# Teaching a nanobody to fit a putative pre-16S rRNA nuclease

The target is a putative pre-16S rRNA nuclease from Chloroflexota. The binder, a nanobody, covers a surface where a helix lies beside the edge of a strand. The helix offers small alanines among charged and polar side chains. The strand offers greasy residues and exposed backbone, and a nearby loop adds a proline and an acidic residue.

Target sequence: MKLLGLDVGDRRIGVAVSDATGLIATPLEIVHRTSRVQDFRRIASLLREQQAGGLVVGHPLNDDGSASAQAQRIERYVATLAEALRAEGLDVPIIFWDERFSTQRAEEAVALSGRRSRQRRGHIDAVAAAVILQDYLDEQRPPAAPPEEDIS

Starting nanobody: QVQLVESGGGLVQPGGSLRLSCAASGFSEPIFAMAWFRQAPGKEREGVSWLIISGDVTTYVDSVKDRFTISRHNANNTVYLQMNMLKPEDTAIYYCAATVANYFTRNSTFIPYWGQGTQVTVSS

Both chains are numbered sequentially, so nanobody positions may differ from the usual antibody schemes. No laboratory measurement stands behind what follows: the structures are computed, and each effect is called from a structure prediction model's own confidence in the interface.

In the starting design, the first template, the binder's CDR1 residue F32 rests on target H59 and F96. Its CDR2 meets the helix around E75 and R76. Its long CDR3 runs along strand residues I94 to F96 and reaches the loop at D91 and P93. A substitution that improves the prediction joins the template; any other is dropped.

## Trial 1: I52R + V57P

Both positions are in CDR2. I52 packs against E75 and F96 of the target, and V57 against E75 and R76. Does I52R + V57P do anything to binding at all?

Result: Yes, it is predicted to weaken it, by a large margin. The template stays. The model finds no reliable placement for either new side chain. Charged arginine probably suits the greasy face of F96 less well than isoleucine does, though the pair leaves each share unknown.

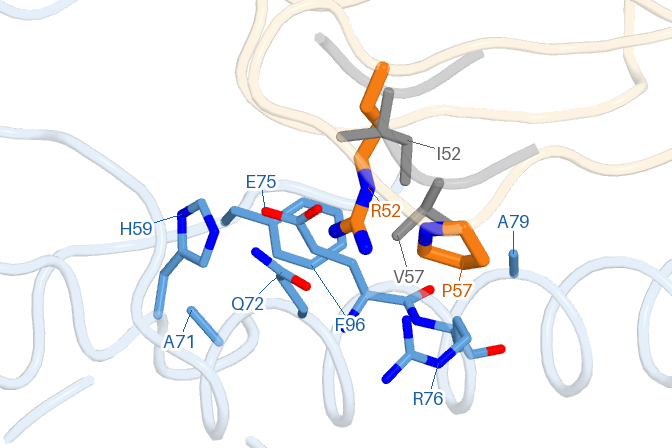
I52R + V57P laid onto the template's pose, with the old side chains in gray, the new ones in orange and target residues including E75, R76 and F96 in blue. Dashes in these pictures mark polar contacts in a single prediction; the text goes by what most predictions agree on, which may be fewer bonds.

## Trial 2: N102M

N102, in CDR3, pairs backbone to backbone with F96 on the target strand. Quick sanity check on N102M: gain, loss or wash?

Result: A predicted loss, so the template is unchanged. The modelled position of M102 is too uncertain to read contacts from. One plausible reason is that methionine gives up asparagine's polar side chain beside an exposed strand.

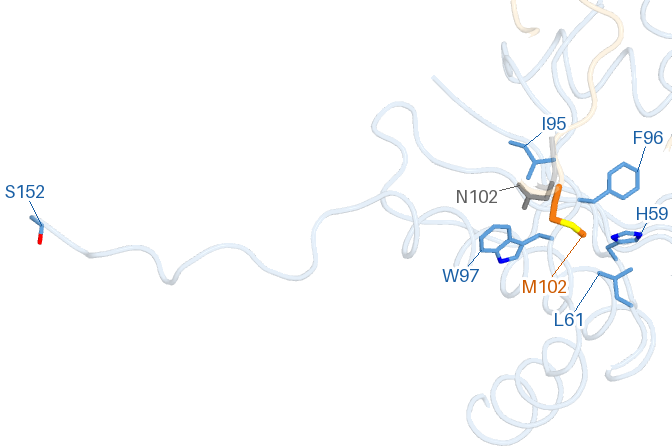
N102M beside target residues H59, I95, F96 and W97.

## Trial 3: A101T

A101 sits just before N102 in CDR3 and has no steady contact with the target. Is the A101T variant worth pursuing for binding?

Result: No, it is predicted to bind much worse, and the template keeps A101. T101 has no dependable pose. Contacts cannot explain the drop, since the alanine had none to lose; threonine's extra bulk may disturb the loop.

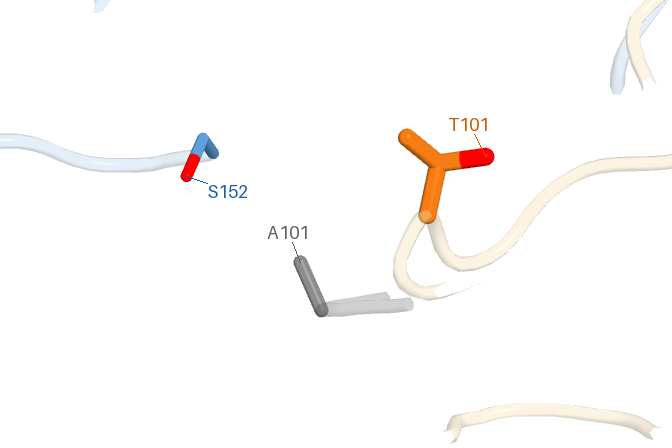
A101T laid onto the template's pose, near target residue S152.

## Trial 4: F104A + F110P

Two CDR3 aromatics change together. F104 packs on A82 and F96 and pairs through its backbone with I94; F110 packs on P93. Does F104A + F110P reduce how well the binder is expected to hold the target?

Result: Yes, the predicted hold is greatly reduced, and the template stands. Neither replacement is placed with confidence. Both substitutions remove an aromatic ring from a greasy contact, which likely matters, but the trial cannot say which loss costs more.

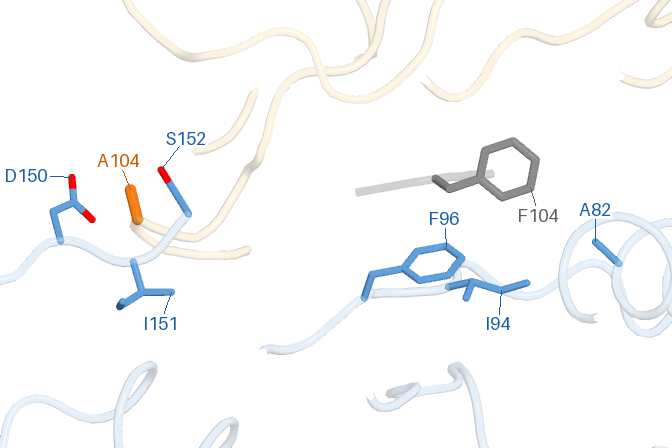
F104A laid onto the template's pose, with target residues A82, I94 and F96.

## Trial 5: S54L + N102F

S54, in CDR2, hydrogen-bonds to E75 on the helix. N102 again provides the backbone pairing with F96. Briefly: S54L + N102F and predicted binding?

Result: Impairs it, severely. The template is kept. The model commits to no clear position for L54 or F102. Both swaps trade a polar side chain for a greasy one, and leucine cannot hydrogen-bond to E75 through its side chain. That may contribute, though the two effects remain tangled.

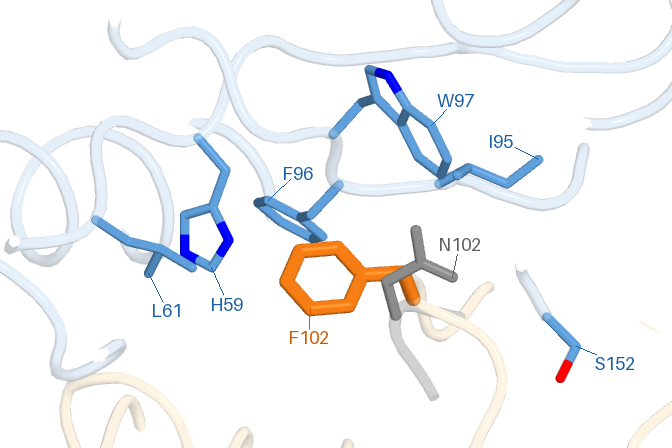
N102F laid onto the template's pose, near target residues H59, I95, F96 and W97.

## Trial 6: F110Y

F110, late in CDR3, packs on P93 in the target's loop. What is the expected affinity change for the F110Y variant?

Result: An increase is predicted, and F110Y joins the template. Y110 still packs on P93, so the listed contacts do not account for the gain. Tyrosine keeps the aromatic ring and adds a hydroxyl, which may sit more comfortably at a partly watery edge.

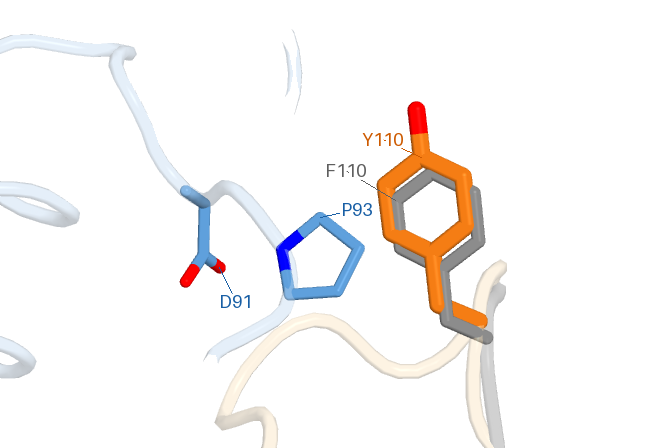
F110Y with target residues D91 and P93.

## Trial 7: T59W

T59, at the far end of CDR2, packs on the small helix residue A79. Does T59W do anything to binding at all?

Result: Yes, it is predicted to weaken it, so T59 remains in the template. W59 touches A79 and also reaches E83. More contact does not bring a better prediction here, and the contacts do not say why; tryptophan's bulk may be awkward to fit.

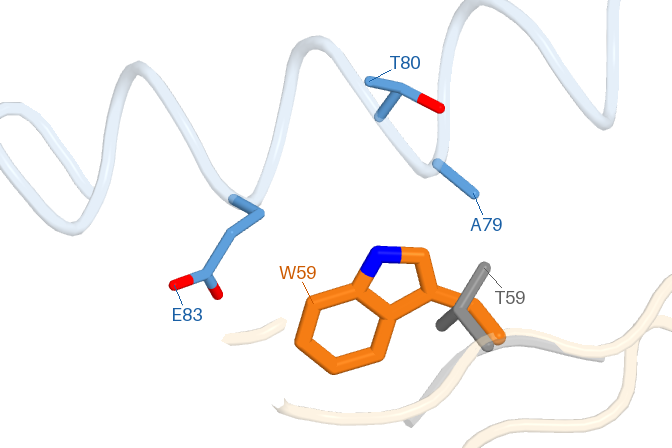
T59W with target residues A79, T80 and E83.

## Trial 8: N102Y

In the current template, N102 does three things at F96: it pairs backbone to backbone, its side chain hydrogen-bonds to the target's backbone, and it packs on the residue. Quick sanity check on N102Y: gain, loss or wash?

Result: A loss, by prediction, and the template does not move. Y102 keeps the backbone pairing and the packing, but the side-chain hydrogen bond disappears. Losing that polar contact is a likely part of the cost.

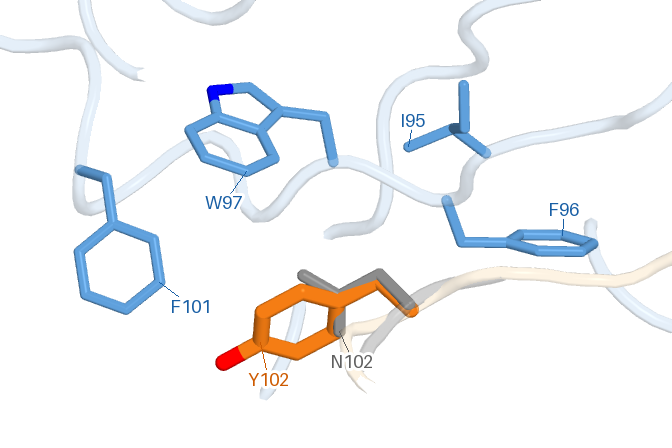
N102Y with target residues I95, F96 and W97.

## Trial 9: I52Y + Y103I

I52 packs on E75 and F96. Y103, in CDR3, packs on P93 and I95. Is the I52Y + Y103I variant worth pursuing for binding?

Result: No, it is predicted to bind far worse, and both original residues stay. Neither new side chain settles into a trustworthy pose. Tyrosine is larger and more polar than isoleucine, so it may fit poorly at position 52, but the fault could equally lie with I103.

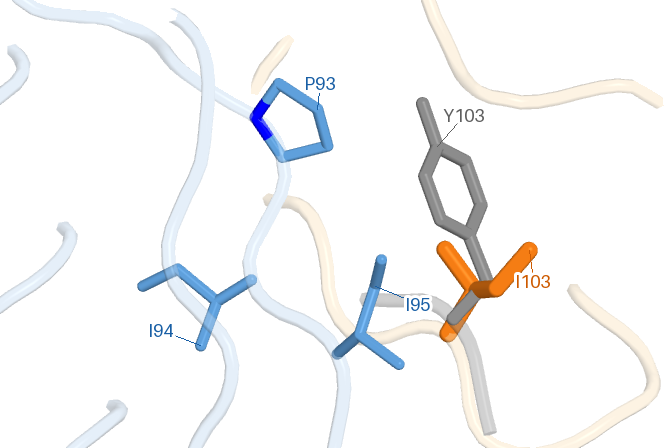
Y103I with target residues P93, I94 and I95.

## Trial 10: F104L

F104 packs on I94 and F96 and pairs through its backbone with I94. This time it changes alone. Does F104L reduce the binder's predicted hold on the target?

Result: Yes, the hold is reduced, and by a lot in the prediction. F104 stays in the template. L104 has no well-defined pose. Leucine is greasy too, so greasiness alone seems not to be enough; the flat aromatic ring is probably what the site misses.

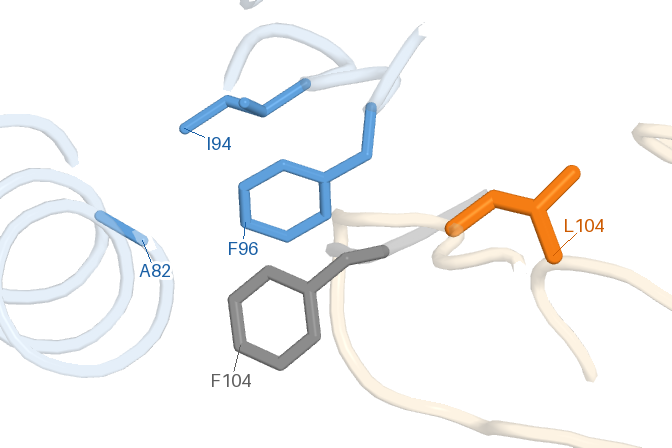
F104L with target residues A82, I94 and F96.

## Trial 11: N102R + N107S

N102 makes its backbone pairing, side-chain hydrogen bond and packing at F96. N107, further along CDR3, hydrogen-bonds through its side chain to the backbone of D91 and packs on that residue. Briefly: N102R + N107S and predicted binding?

Result: Improves it. Both substitutions enter the template. R102 keeps the backbone pairing with F96 and hydrogen-bonds to H59, while S107 hydrogen-bonds to D91. Elsewhere, F104 gains packing on V78 and A82, and R106 on R86, while Y103 loses P93. Arginine's long polar side chain may help by reaching H59, but the credit cannot be divided.

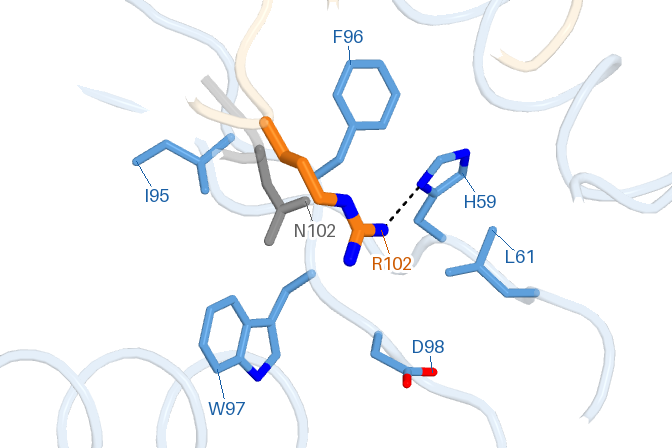
N102R with target residues H59, I95, F96 and D98.

## Trial 12: I52V + D56G

I52 packs on E75 and F96. D56, also in CDR2, has only a marginal contact with E75. What is the expected affinity change for the I52V + D56G variant?

Result: A large decrease is predicted, and the template holds. Neither V52 nor G56 can be placed reliably. Valine is smaller than isoleucine and may fill the space against F96 less well, although glycine's flexibility could also be to blame.

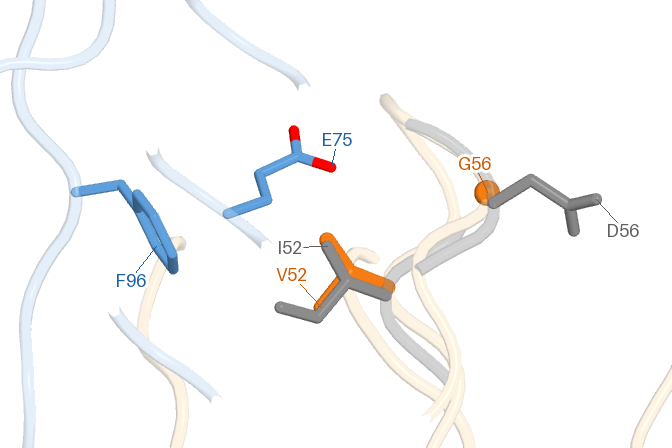
I52V + D56G with target residues E75 and F96.

## Trial 13: R106Q

R106, in CDR3, packs on A82, E83 and R86 of the helix. It is near acidic E83, but also near the like charge of R86. Does R106Q do anything to binding at all?

Result: Yes, it is predicted to weaken it, so R106 stays. Q106 still packs on A82 and E83 and gains a hydrogen bond to R86, while G55 loses its backbone hydrogen bond to Q72. Glutamine removes the clash of like charges, but also the attraction to E83, which is probably worth more.

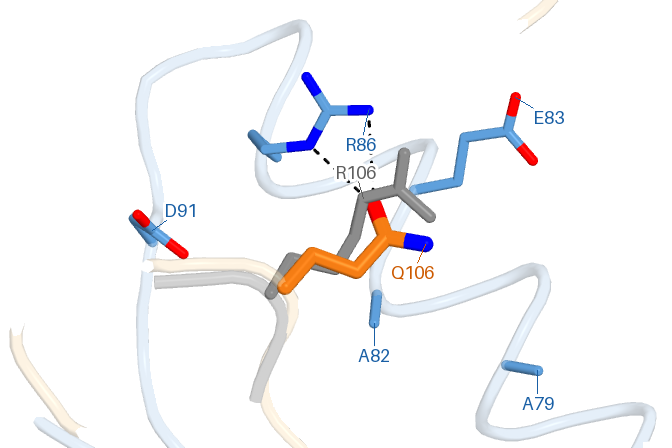
R106Q with target residues A82, E83 and R86.

## Trial 14: F32Y + S54Y

F32, in CDR1, packs on F96. S54, in CDR2, hydrogen-bonds to E75. Quick sanity check on F32Y + S54Y: gain, loss or wash?

Result: A loss, and a large one in the prediction. The template is untouched. The model is unsure where either tyrosine goes. F32Y only adds a hydroxyl, whereas S54Y adds a whole ring, so crowding at position 54 is a reasonable suspicion, not a finding.

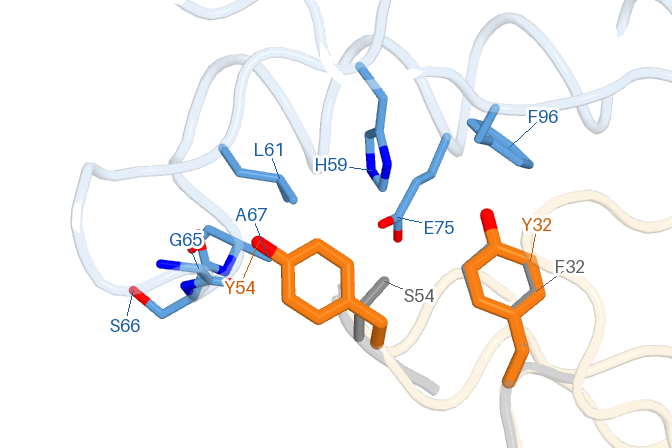
F32Y + S54Y laid onto the template's pose, with target residues H59, E75 and F96.

## Trial 15: V57T

V57 packs on E75 and R76. Threonine is close to valine in size but carries a hydroxyl. Is the V57T variant worth pursuing for binding?

Result: No, it is predicted to bind worse, and V57 is retained. T57 keeps both packing contacts and adds a hydrogen bond to E75. S54 gains a backbone pairing with A67, while G55 loses its backbone hydrogen bond to Q72. These contacts do not clearly explain the drop.

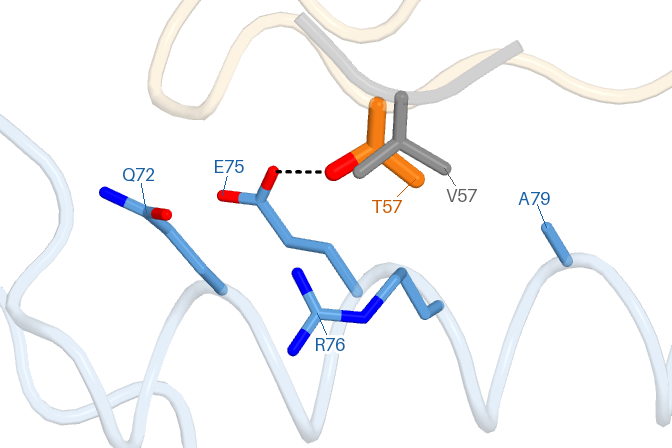
V57T with target residues Q72, E75, R76 and A79.

## Trial 16: Y103L + F104Y

Y103 packs on I95. Its neighbor F104 packs on V78, A79, A82 and F96 and pairs through its backbone with I94. Does Y103L + F104Y reduce how well the binder is expected to hold the target?

Result: No, the predicted hold becomes firmer, and both substitutions are carried forward. L103 packs on P93 as well as I95. Y104 keeps the backbone pairing and its contacts with A79, A82 and F96, but not V78. R102 gains packing on F96, while T59 loses A79 and R106 loses R86. Greasy leucine suits P93 and I95, and Y104 retains an aromatic ring; either or both may underlie the gain.

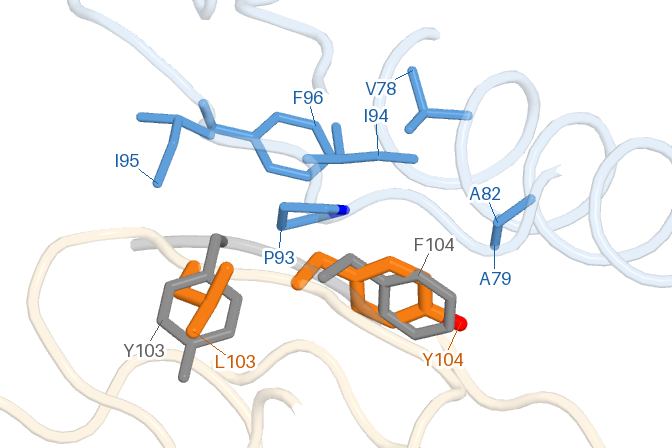
Y103L + F104Y with target residues A79, A82, P93, I95 and F96.

## The best design

The last template is the overall best: the starting nanobody with N102R, Y103L, F104Y, N107S and F110Y. It is predicted to bind far better than the start, with a confidently modelled interface.

Final nanobody: QVQLVESGGGLVQPGGSLRLSCAASGFSEPIFAMAWFRQAPGKEREGVSWLIISGDVTTYVDSVKDRFTISRHNANNTVYLQMNMLKPEDTAIYYCAATVARLYTRSSTYIPYWGQGTQVTVSS

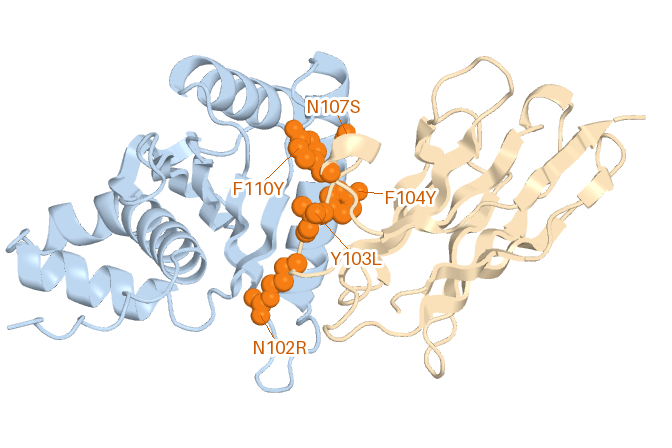
The whole final complex, with the target in pale blue, the binder in pale orange and the side chains that differ from the start as orange spheres.

## What this target wants from a binder

The predictions favor a CDR3 that runs along the target strand. Position 104 wants an aromatic ring near A82 and F96: leucine alone fails badly, while tyrosine does well alongside Y103L. Position 103 seems to accept leucine against P93 and I95, though only that same pair supports it. At 110, an aromatic ring against P93 suits, with tyrosine favored over phenylalanine.

Position 102 favors a strongly polar side chain that leaves the backbone pairing with F96 intact. Methionine and tyrosine each do worse alone, and arginine does well in company with N107S. Position 106 favors a positive charge near E83.

In CDR2, keep V57, since even threonine is predicted to cost binding. I52 against F96 and small, polar S54 beside E75 also look worth keeping, as does F32 in CDR1, but their replacements were only tried in pairs. Avoid added bulk at 59 and 101, and do not count contacts as proof: T59W and V57T both gain some and are still predicted to bind worse.